# A nanobody against thioredoxin, step by step

Target, thioredoxin from Actinomycetes: MATQTLTSQNFDEIVTGNDVVLVDFWADWCGPCKAFAPTFETSSEQHPDVVHGKVDTEAEQSLAAAANIRSIPTIMAFREGVLVFAQPGALPPAALEDLVSQVKGLDMDDVRKQLAEQEQQQQQS

Starting nanobody, numbered sequentially along its chain: QVQLVETGGGLVQPGGSLRLSCTASGFSVEEYNMTWYRQAPGKQRELVAVIFVVYNLTNYTDSVRGRFTISRDNTKNMVYLQMNSLKPEDTAVYYCNVFGSESWGQGTQVTVSS

Modelled complex:
């Protein structure tokens, strides 16, 4: 199976243990979520080196709340355990491919530098 | 209704600077990953810069890294592209968009010429 179910029990392990993780937050009552699912599944088959996780927000309400999910579908991406992308709404197939490429292409030294600079600004305000 | 309007383009000499602005209506720029693209005559539209929702992380195409800066002002619902050390190869129509959107505005022309 190319996609895998994420729950409060395995979310941290999967996100921190893999280089690139994409997460689709969804629910069965959500028509746009169901329309997006084939696009996400296809991406998981084309990118076996990228974890494609799905969180059922009805089954995992605490996880969705901790992730600050305000609407579904919401797509998140993690690189080396760091959340680097979050956006409400489904993505067209070409945009999901672009997302995979951008996340893989991130310079994580630069990302960590930007995070450190933001932490300094928050401490000084 | 969702709308993005690009302004701030113009004619500038090599080495000069311009600041492009993108005014958003119908949605909040702080909730979406925002991009700048450009398209030179006869070329495909290319990603120039992205500002992510998460931590306002930024990323750039290699040809502009260190010269261009993307930013946003959530209170004014605007996105900016500060362009420094401009080169003739930066000549293009510049477009602002939400990541993944296939709906494009008119863009703003930037021309770098002696």

All structures and outcomes here were computed, with none measured in an assay.

## 1. Phe52→Tyr and Val53→Ala

The first step made Phe52→Tyr and Val53→Ala in the binder's CDR2, which helped predicted binding. Tyr52 kept the ring contact with target Phe85 and added a hydrogen bond to target Gln102, while position 53 still only grazed target Ala86. The new hydroxyl plausibly helped, though neither change was tested alone. This became the parent, the running best.

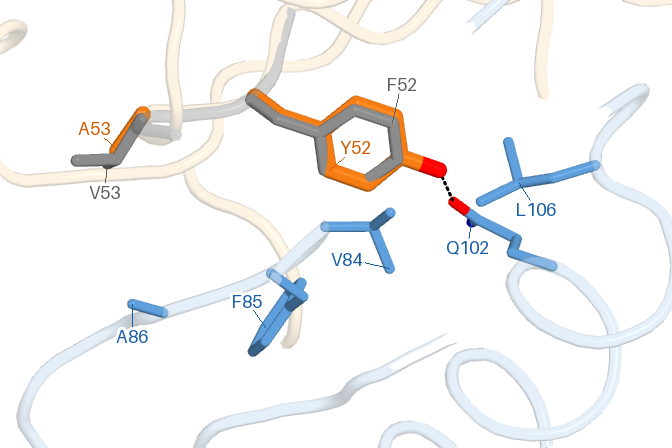
Phe52→Tyr and Val53→Ala near target Phe85, Ala86 and Gln102, with old side chains gray, new ones orange and target residues blue. Here and below, any dashes link polar atoms that lie close in one sampled model; the description keeps to bonds found in a majority of the models.

## 2. Phe99→Gly

Predicted binding after Phe99→Gly, in CDR3, was much weaker. The ring had lain against target Phe85, Leu91, Ala95, Asp98, Leu99 and Gln102. With glycine, the binder could not be placed reliably, suggesting that this largely hydrophobic patch needed filling. The parent stayed.

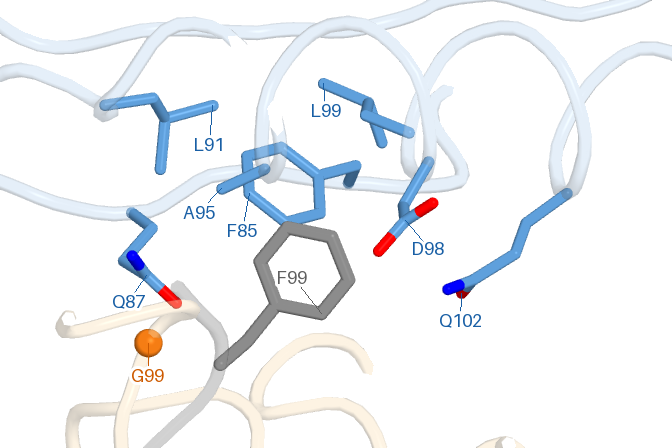
Phe99→Gly with target Phe85, Leu91, Ala95 and Leu99.

## 3. Tyr55→Leu and Leu57→Ile

With Tyr55→Leu and Leu57→Ile in CDR2, predicted binding rose. Leu55 preserved the contact with target Leu115 and the backbone hydrogen bond to target Gln118, which binder Asn56 now also bonded. Ile57 stayed against target Val111, Gln114 and Leu115 but left Val84. Aliphatic side chains seemed to suit this helix face, and both were carried forward.

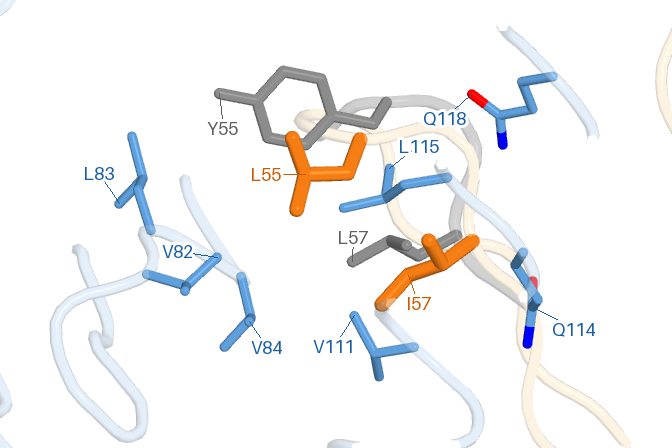
Tyr55→Leu and Leu57→Ile with target Val84, Val111, Leu115 and Gln118.

## 4. Phe99→Trp and Gly100→Arg

The Phe99→Trp, Gly100→Arg variant was predicted to bind far worse. Phe99 had covered the hydrophobic patch, and Gly100 had just brushed target Pro92 and Ala95. No dependable complex emerged, so crowding by either larger side chain was only a guess. Neither was kept.

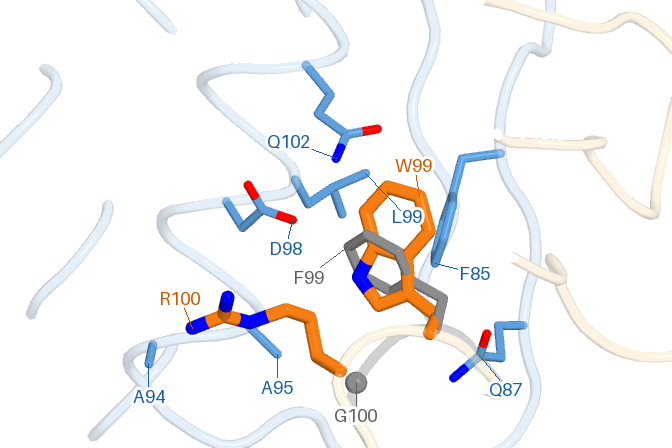
Phe99→Trp and Gly100→Arg with target Phe85, Ala95, Asp98 and Leu99.

## 5. Asn33→Leu

Modelled binding after Asn33→Leu, in CDR1, deteriorated sharply. Leucine retained the contact with target Phe85 and the backbone hydrogen bond to target Gln87. It could not replace the amide's bonds to Gln87 and the target's Ala86 backbone, which probably explained the loss. Asn33 stayed.

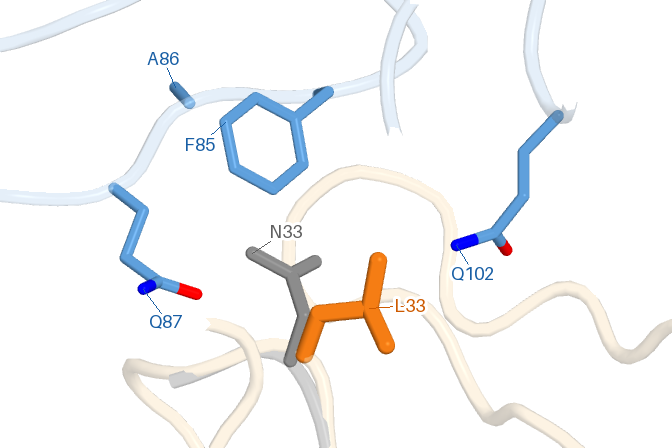
Asn33→Leu with target Phe85, Ala86 and Gln87.

## 6. Asn56→Arg and Gly100→Glu

Next came Asn56→Arg and Gly100→Glu, which badly hurt predicted binding. Asn56 had bonded to target Gln118 through its backbone, and Gly100 had sat near target Ala95. The variant's placement was too uncertain to show which long, charged side chain was responsible, and it was dropped.

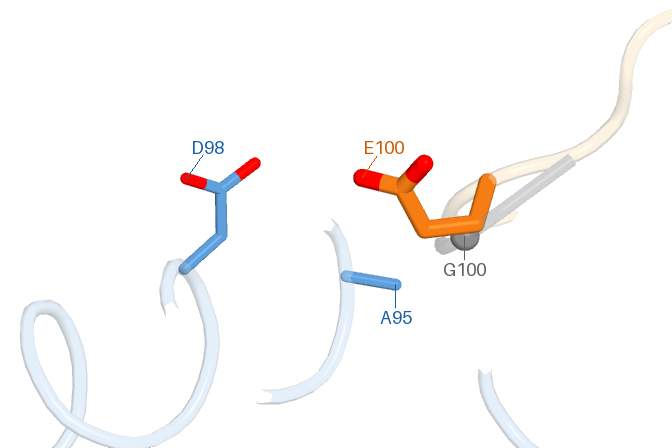
Gly100→Glu with target Ala95 and Asp98.

## 7. Val54→Tyr and Phe99→Leu

Predicted binding after Val54→Tyr and Phe99→Leu was far weaker. Val54, in CDR2, had rested on the target strand at Leu83, Phe85 and Ala86. Tyrosine might have crowded it, or leucine might have underfilled the Phe99 site, but no reliable arrangement was found. The parent stood.

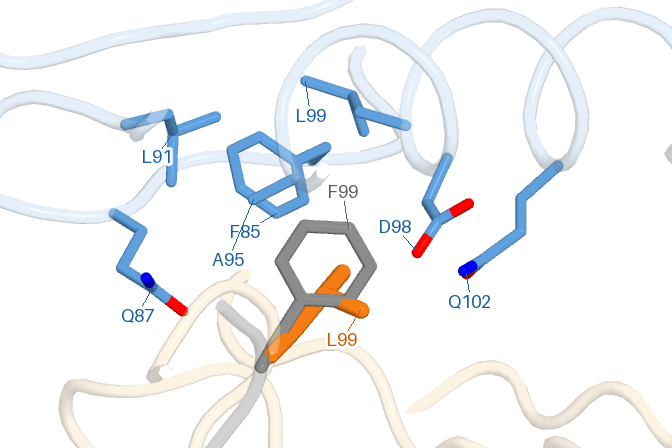
Phe99→Leu with target Phe85, Leu91, Ala95 and Leu99.

## 8. Val98→His

With Val98→His in CDR3, computed binding fell steeply. Both residues made only glancing contact with target Gln87, yet binder Asn33 lost its hydrogen bonds to target Ala86 and Gln87. The bulkier ring may have disturbed that neighbouring network. Val98 was retained.

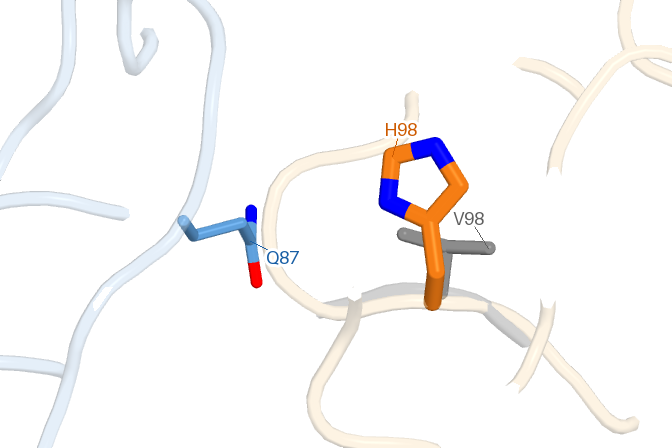
Val98→His with target Gln87.

## 9. Tyr32→Asn and Leu55→Phe

The variant carrying Tyr32→Asn and Leu55→Phe was expected to bind much worse. In CDR1, Tyr32 had leaned on target Gln87 and Pro88, whereas asparagine found no lasting partner. Phe55 kept leucine's contacts, but binder Asn33, Tyr52 and Asn56 each lost hydrogen bonding. Losing the ring at 32 seemed the likelier cause. Both changes were discarded.

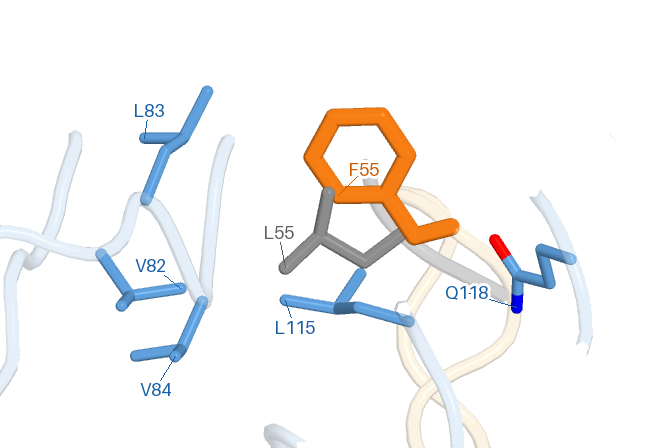
Leu55→Phe with target Leu115 and Gln118.

## 10. Tyr32→Leu and Gly100→Arg

Predicted binding after Tyr32→Leu and Gly100→Arg worsened greatly, and the parent stayed. The changes removed the ring beside target Gln87 and Pro88 and put a large cation near target Pro92 and Ala95. Without a trustworthy complex, their effects could not be separated.

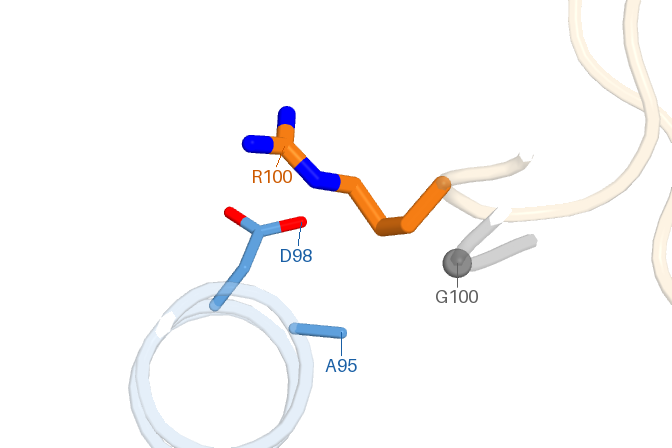
Gly100→Arg with target Ala95 and Asp98.

## 11. Val54→Ile and Phe99→Ile

This step made Val54→Ile and Phe99→Ile, at a heavy cost to predicted binding. Ile54 matched valine's contacts, but Ile99 no longer reached target Leu91 or Ala95, and binder Asn33 lost much of its hold on the target strand. A branched side chain seemed unable to cover what the flat ring had. Neither change was adopted.

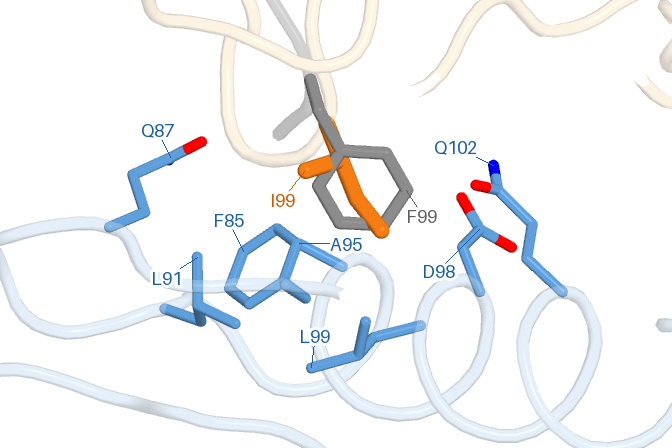
Phe99→Ile with target Phe85, Leu91, Ala95 and Leu99.

## 12. Tyr52→Phe and Asn59→Met

Modelled binding after Tyr52→Phe and Asn59→Met was much weaker. Phe52 touched target Leu106 instead of Phe85 and could not hydrogen-bond to target Gln102. Met59 moved from target Leu106 to Gln102 and Gly105, and binder Asn33 lost its hydrogen bonds. Either change could have shifted the interface, and both were rejected.

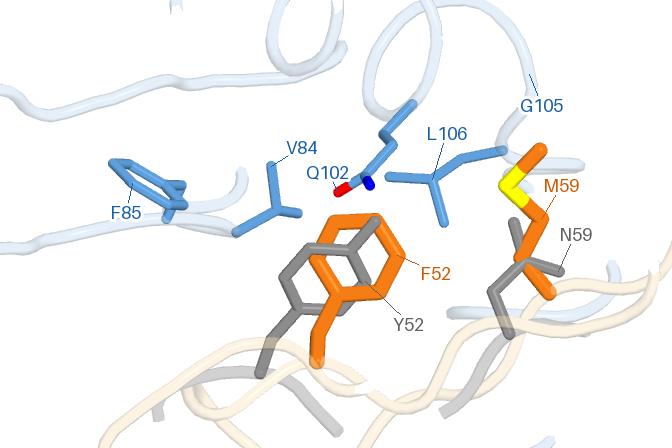
Tyr52→Phe and Asn59→Met with target Phe85, Gln102, Gly105 and Leu106.

## 13. Tyr52→Leu

With Tyr52→Leu alone, predicted binding dropped sharply. Leucine touched target Val84, giving up both the contact with target Phe85 and the bond to Gln102, while binder Asn56 lost its bond to target Gln118. The site apparently favored a ring with a polar tip, so Tyr52 stayed.

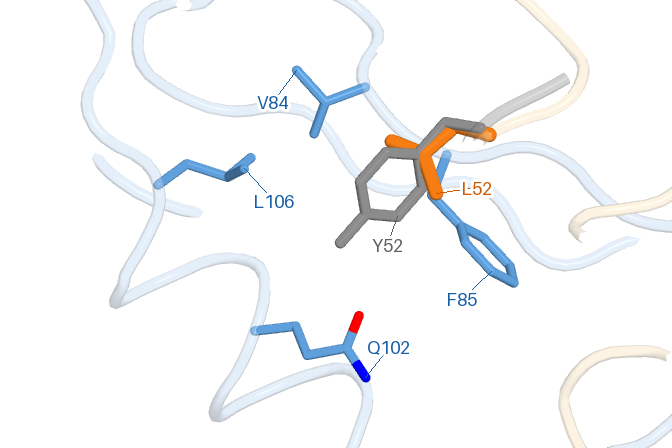
Tyr52→Leu with target Val84, Phe85 and Gln102.

## 14. Val54→Leu

The Val54→Leu variant was predicted to bind worse. Leucine kept target Leu83 but lost Phe85 and Ala86, while binder framework residue Leu47 gained contact with target Gln102. The longer side chain perhaps fitted the strand less well, and it was not kept.

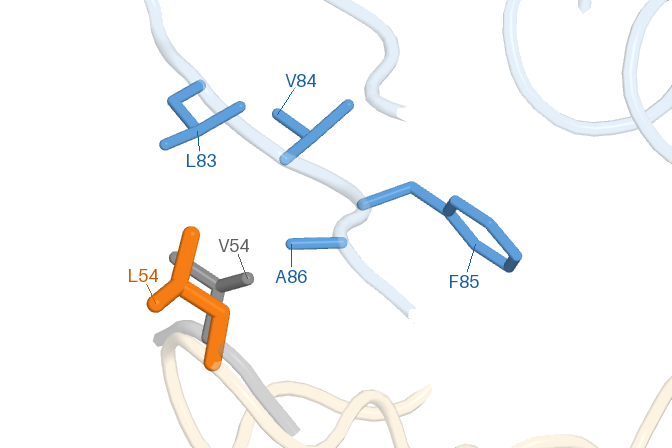
Val54→Leu with target Leu83, Phe85 and Ala86.

## 15. Val54→Pro

Predicted binding after Val54→Pro improved greatly. Like leucine, proline touched only target Leu83, so side-chain contacts did not explain the gain. However, binder Ala53 formed a backbone-to-backbone hydrogen bond with target Ala86, and binder Ile57 exchanged target Gln114 for Val84. Proline's rigid ring may have held CDR2 in a shape that paired with the strand. This became the parent.

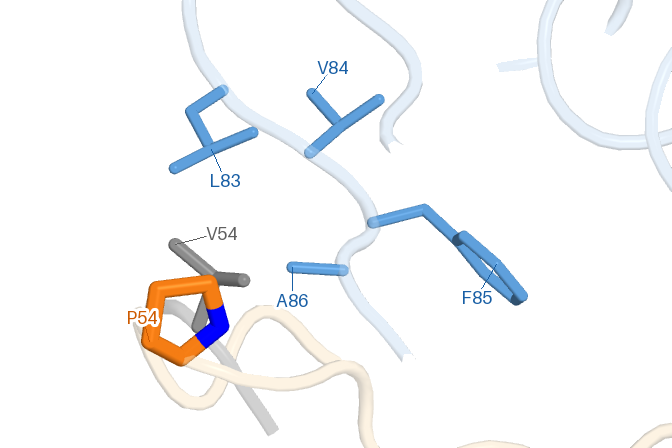
Val54→Pro with target Leu83, Val84, Phe85 and Ala86.

## 16. Ile57→Val and Phe99→Ala

Then came Ile57→Val and Phe99→Ala, which severely hurt predicted binding. Val57 kept target Val111 and traded Val84 for Leu115. Ala99 retained only its backbone bond to target Gln87, and binder Asn33 and Tyr52 also lost contacts. The emptied hydrophobic patch was the likelier cause, as in step 2. The parent stayed.

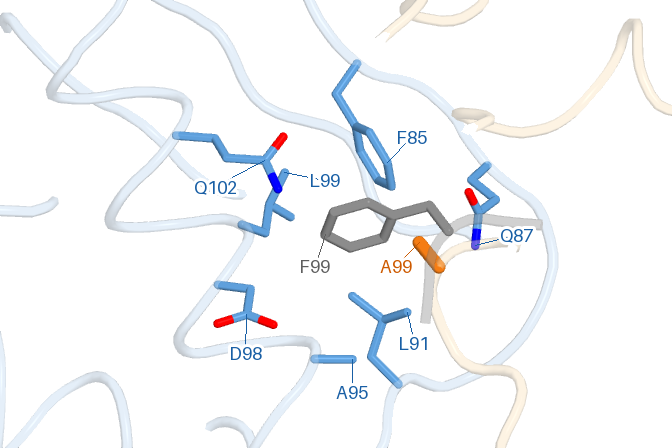
Phe99→Ala with target Phe85, Gln87, Leu91 and Leu99.

## 17. Tyr32→Ser and Pro54→Val

Computed binding after Tyr32→Ser and Pro54→Val was far weaker. Serine made no stable contact where tyrosine had met target Gln87 and Pro88. Valine regained target Phe85 and Ala86, but binder Ala53 and Asn33 lost their backbone bonds to the strand. Both changes probably contributed, and neither was kept.

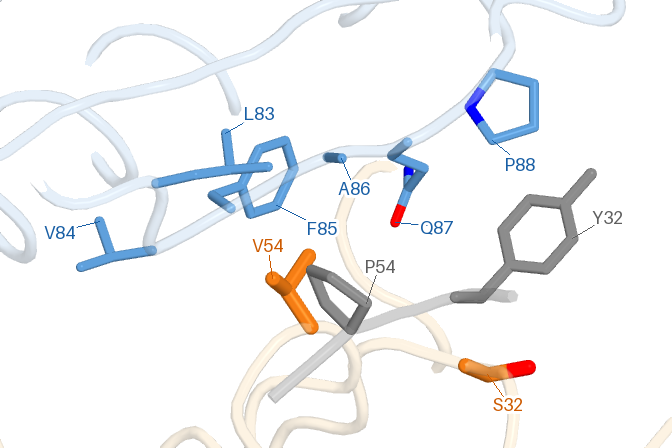
Tyr32→Ser and Pro54→Val with target Leu83, Ala86, Gln87 and Pro88.

## The best design and what the target favors

The best design came from step 15 and carried Phe52→Tyr, Val53→Ala, Val54→Pro, Tyr55→Leu and Leu57→Ile. It was predicted to bind far better than the start, with a confidently modelled interface.

Final sequence: QVQLVETGGGLVQPGGSLRLSCTASGFSVEEYNMTWYRQAPGKQRELVAVIYAPLNITNYTDSVRGRFTISRDNTKNMVYLQMNSLKPEDTAVYYCNVFGSESWGQGTQVTVSS

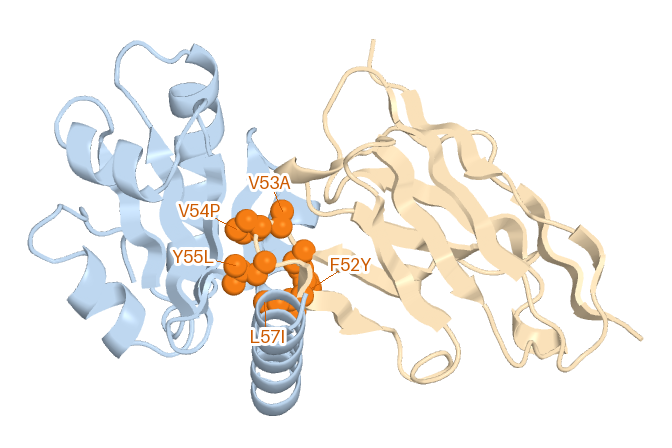
The final complex, with the target pale blue, the binder pale orange and side chains that differ from the start as orange spheres.

The predictions favored a binder that hydrogen-bonded along the target strand from Leu83 to Gln87 and covered the hydrophobic surface beside it. In the binder, that meant phenylalanine at 99 against target Phe85, Leu91 and Leu99, an amide at 33 for target Ala86 and Gln87, and tyrosine at 52 bridging target Phe85 and Gln102. Proline was favored at 54, apparently for its effect on the Ala53 backbone.

Binder Leu55 and Ile57, tested together, suited the target's nonpolar Val84, Val111 and Leu115. Tyr32 against target Gln87 and Pro88, and glycine at binder position 100, seemed worth keeping, though neither was changed alone. Binder Glu31 also formed a salt bridge with target Arg70, and Thr58 bonded to target Gln114, but their importance went untested.

The predictions argued against removing the binder's ring at 99, placing leucine at 33, 52 or 54, or putting histidine at 98. Added contacts elsewhere did not rescue variants that disrupted Asn33's hydrogen bonds to the target strand.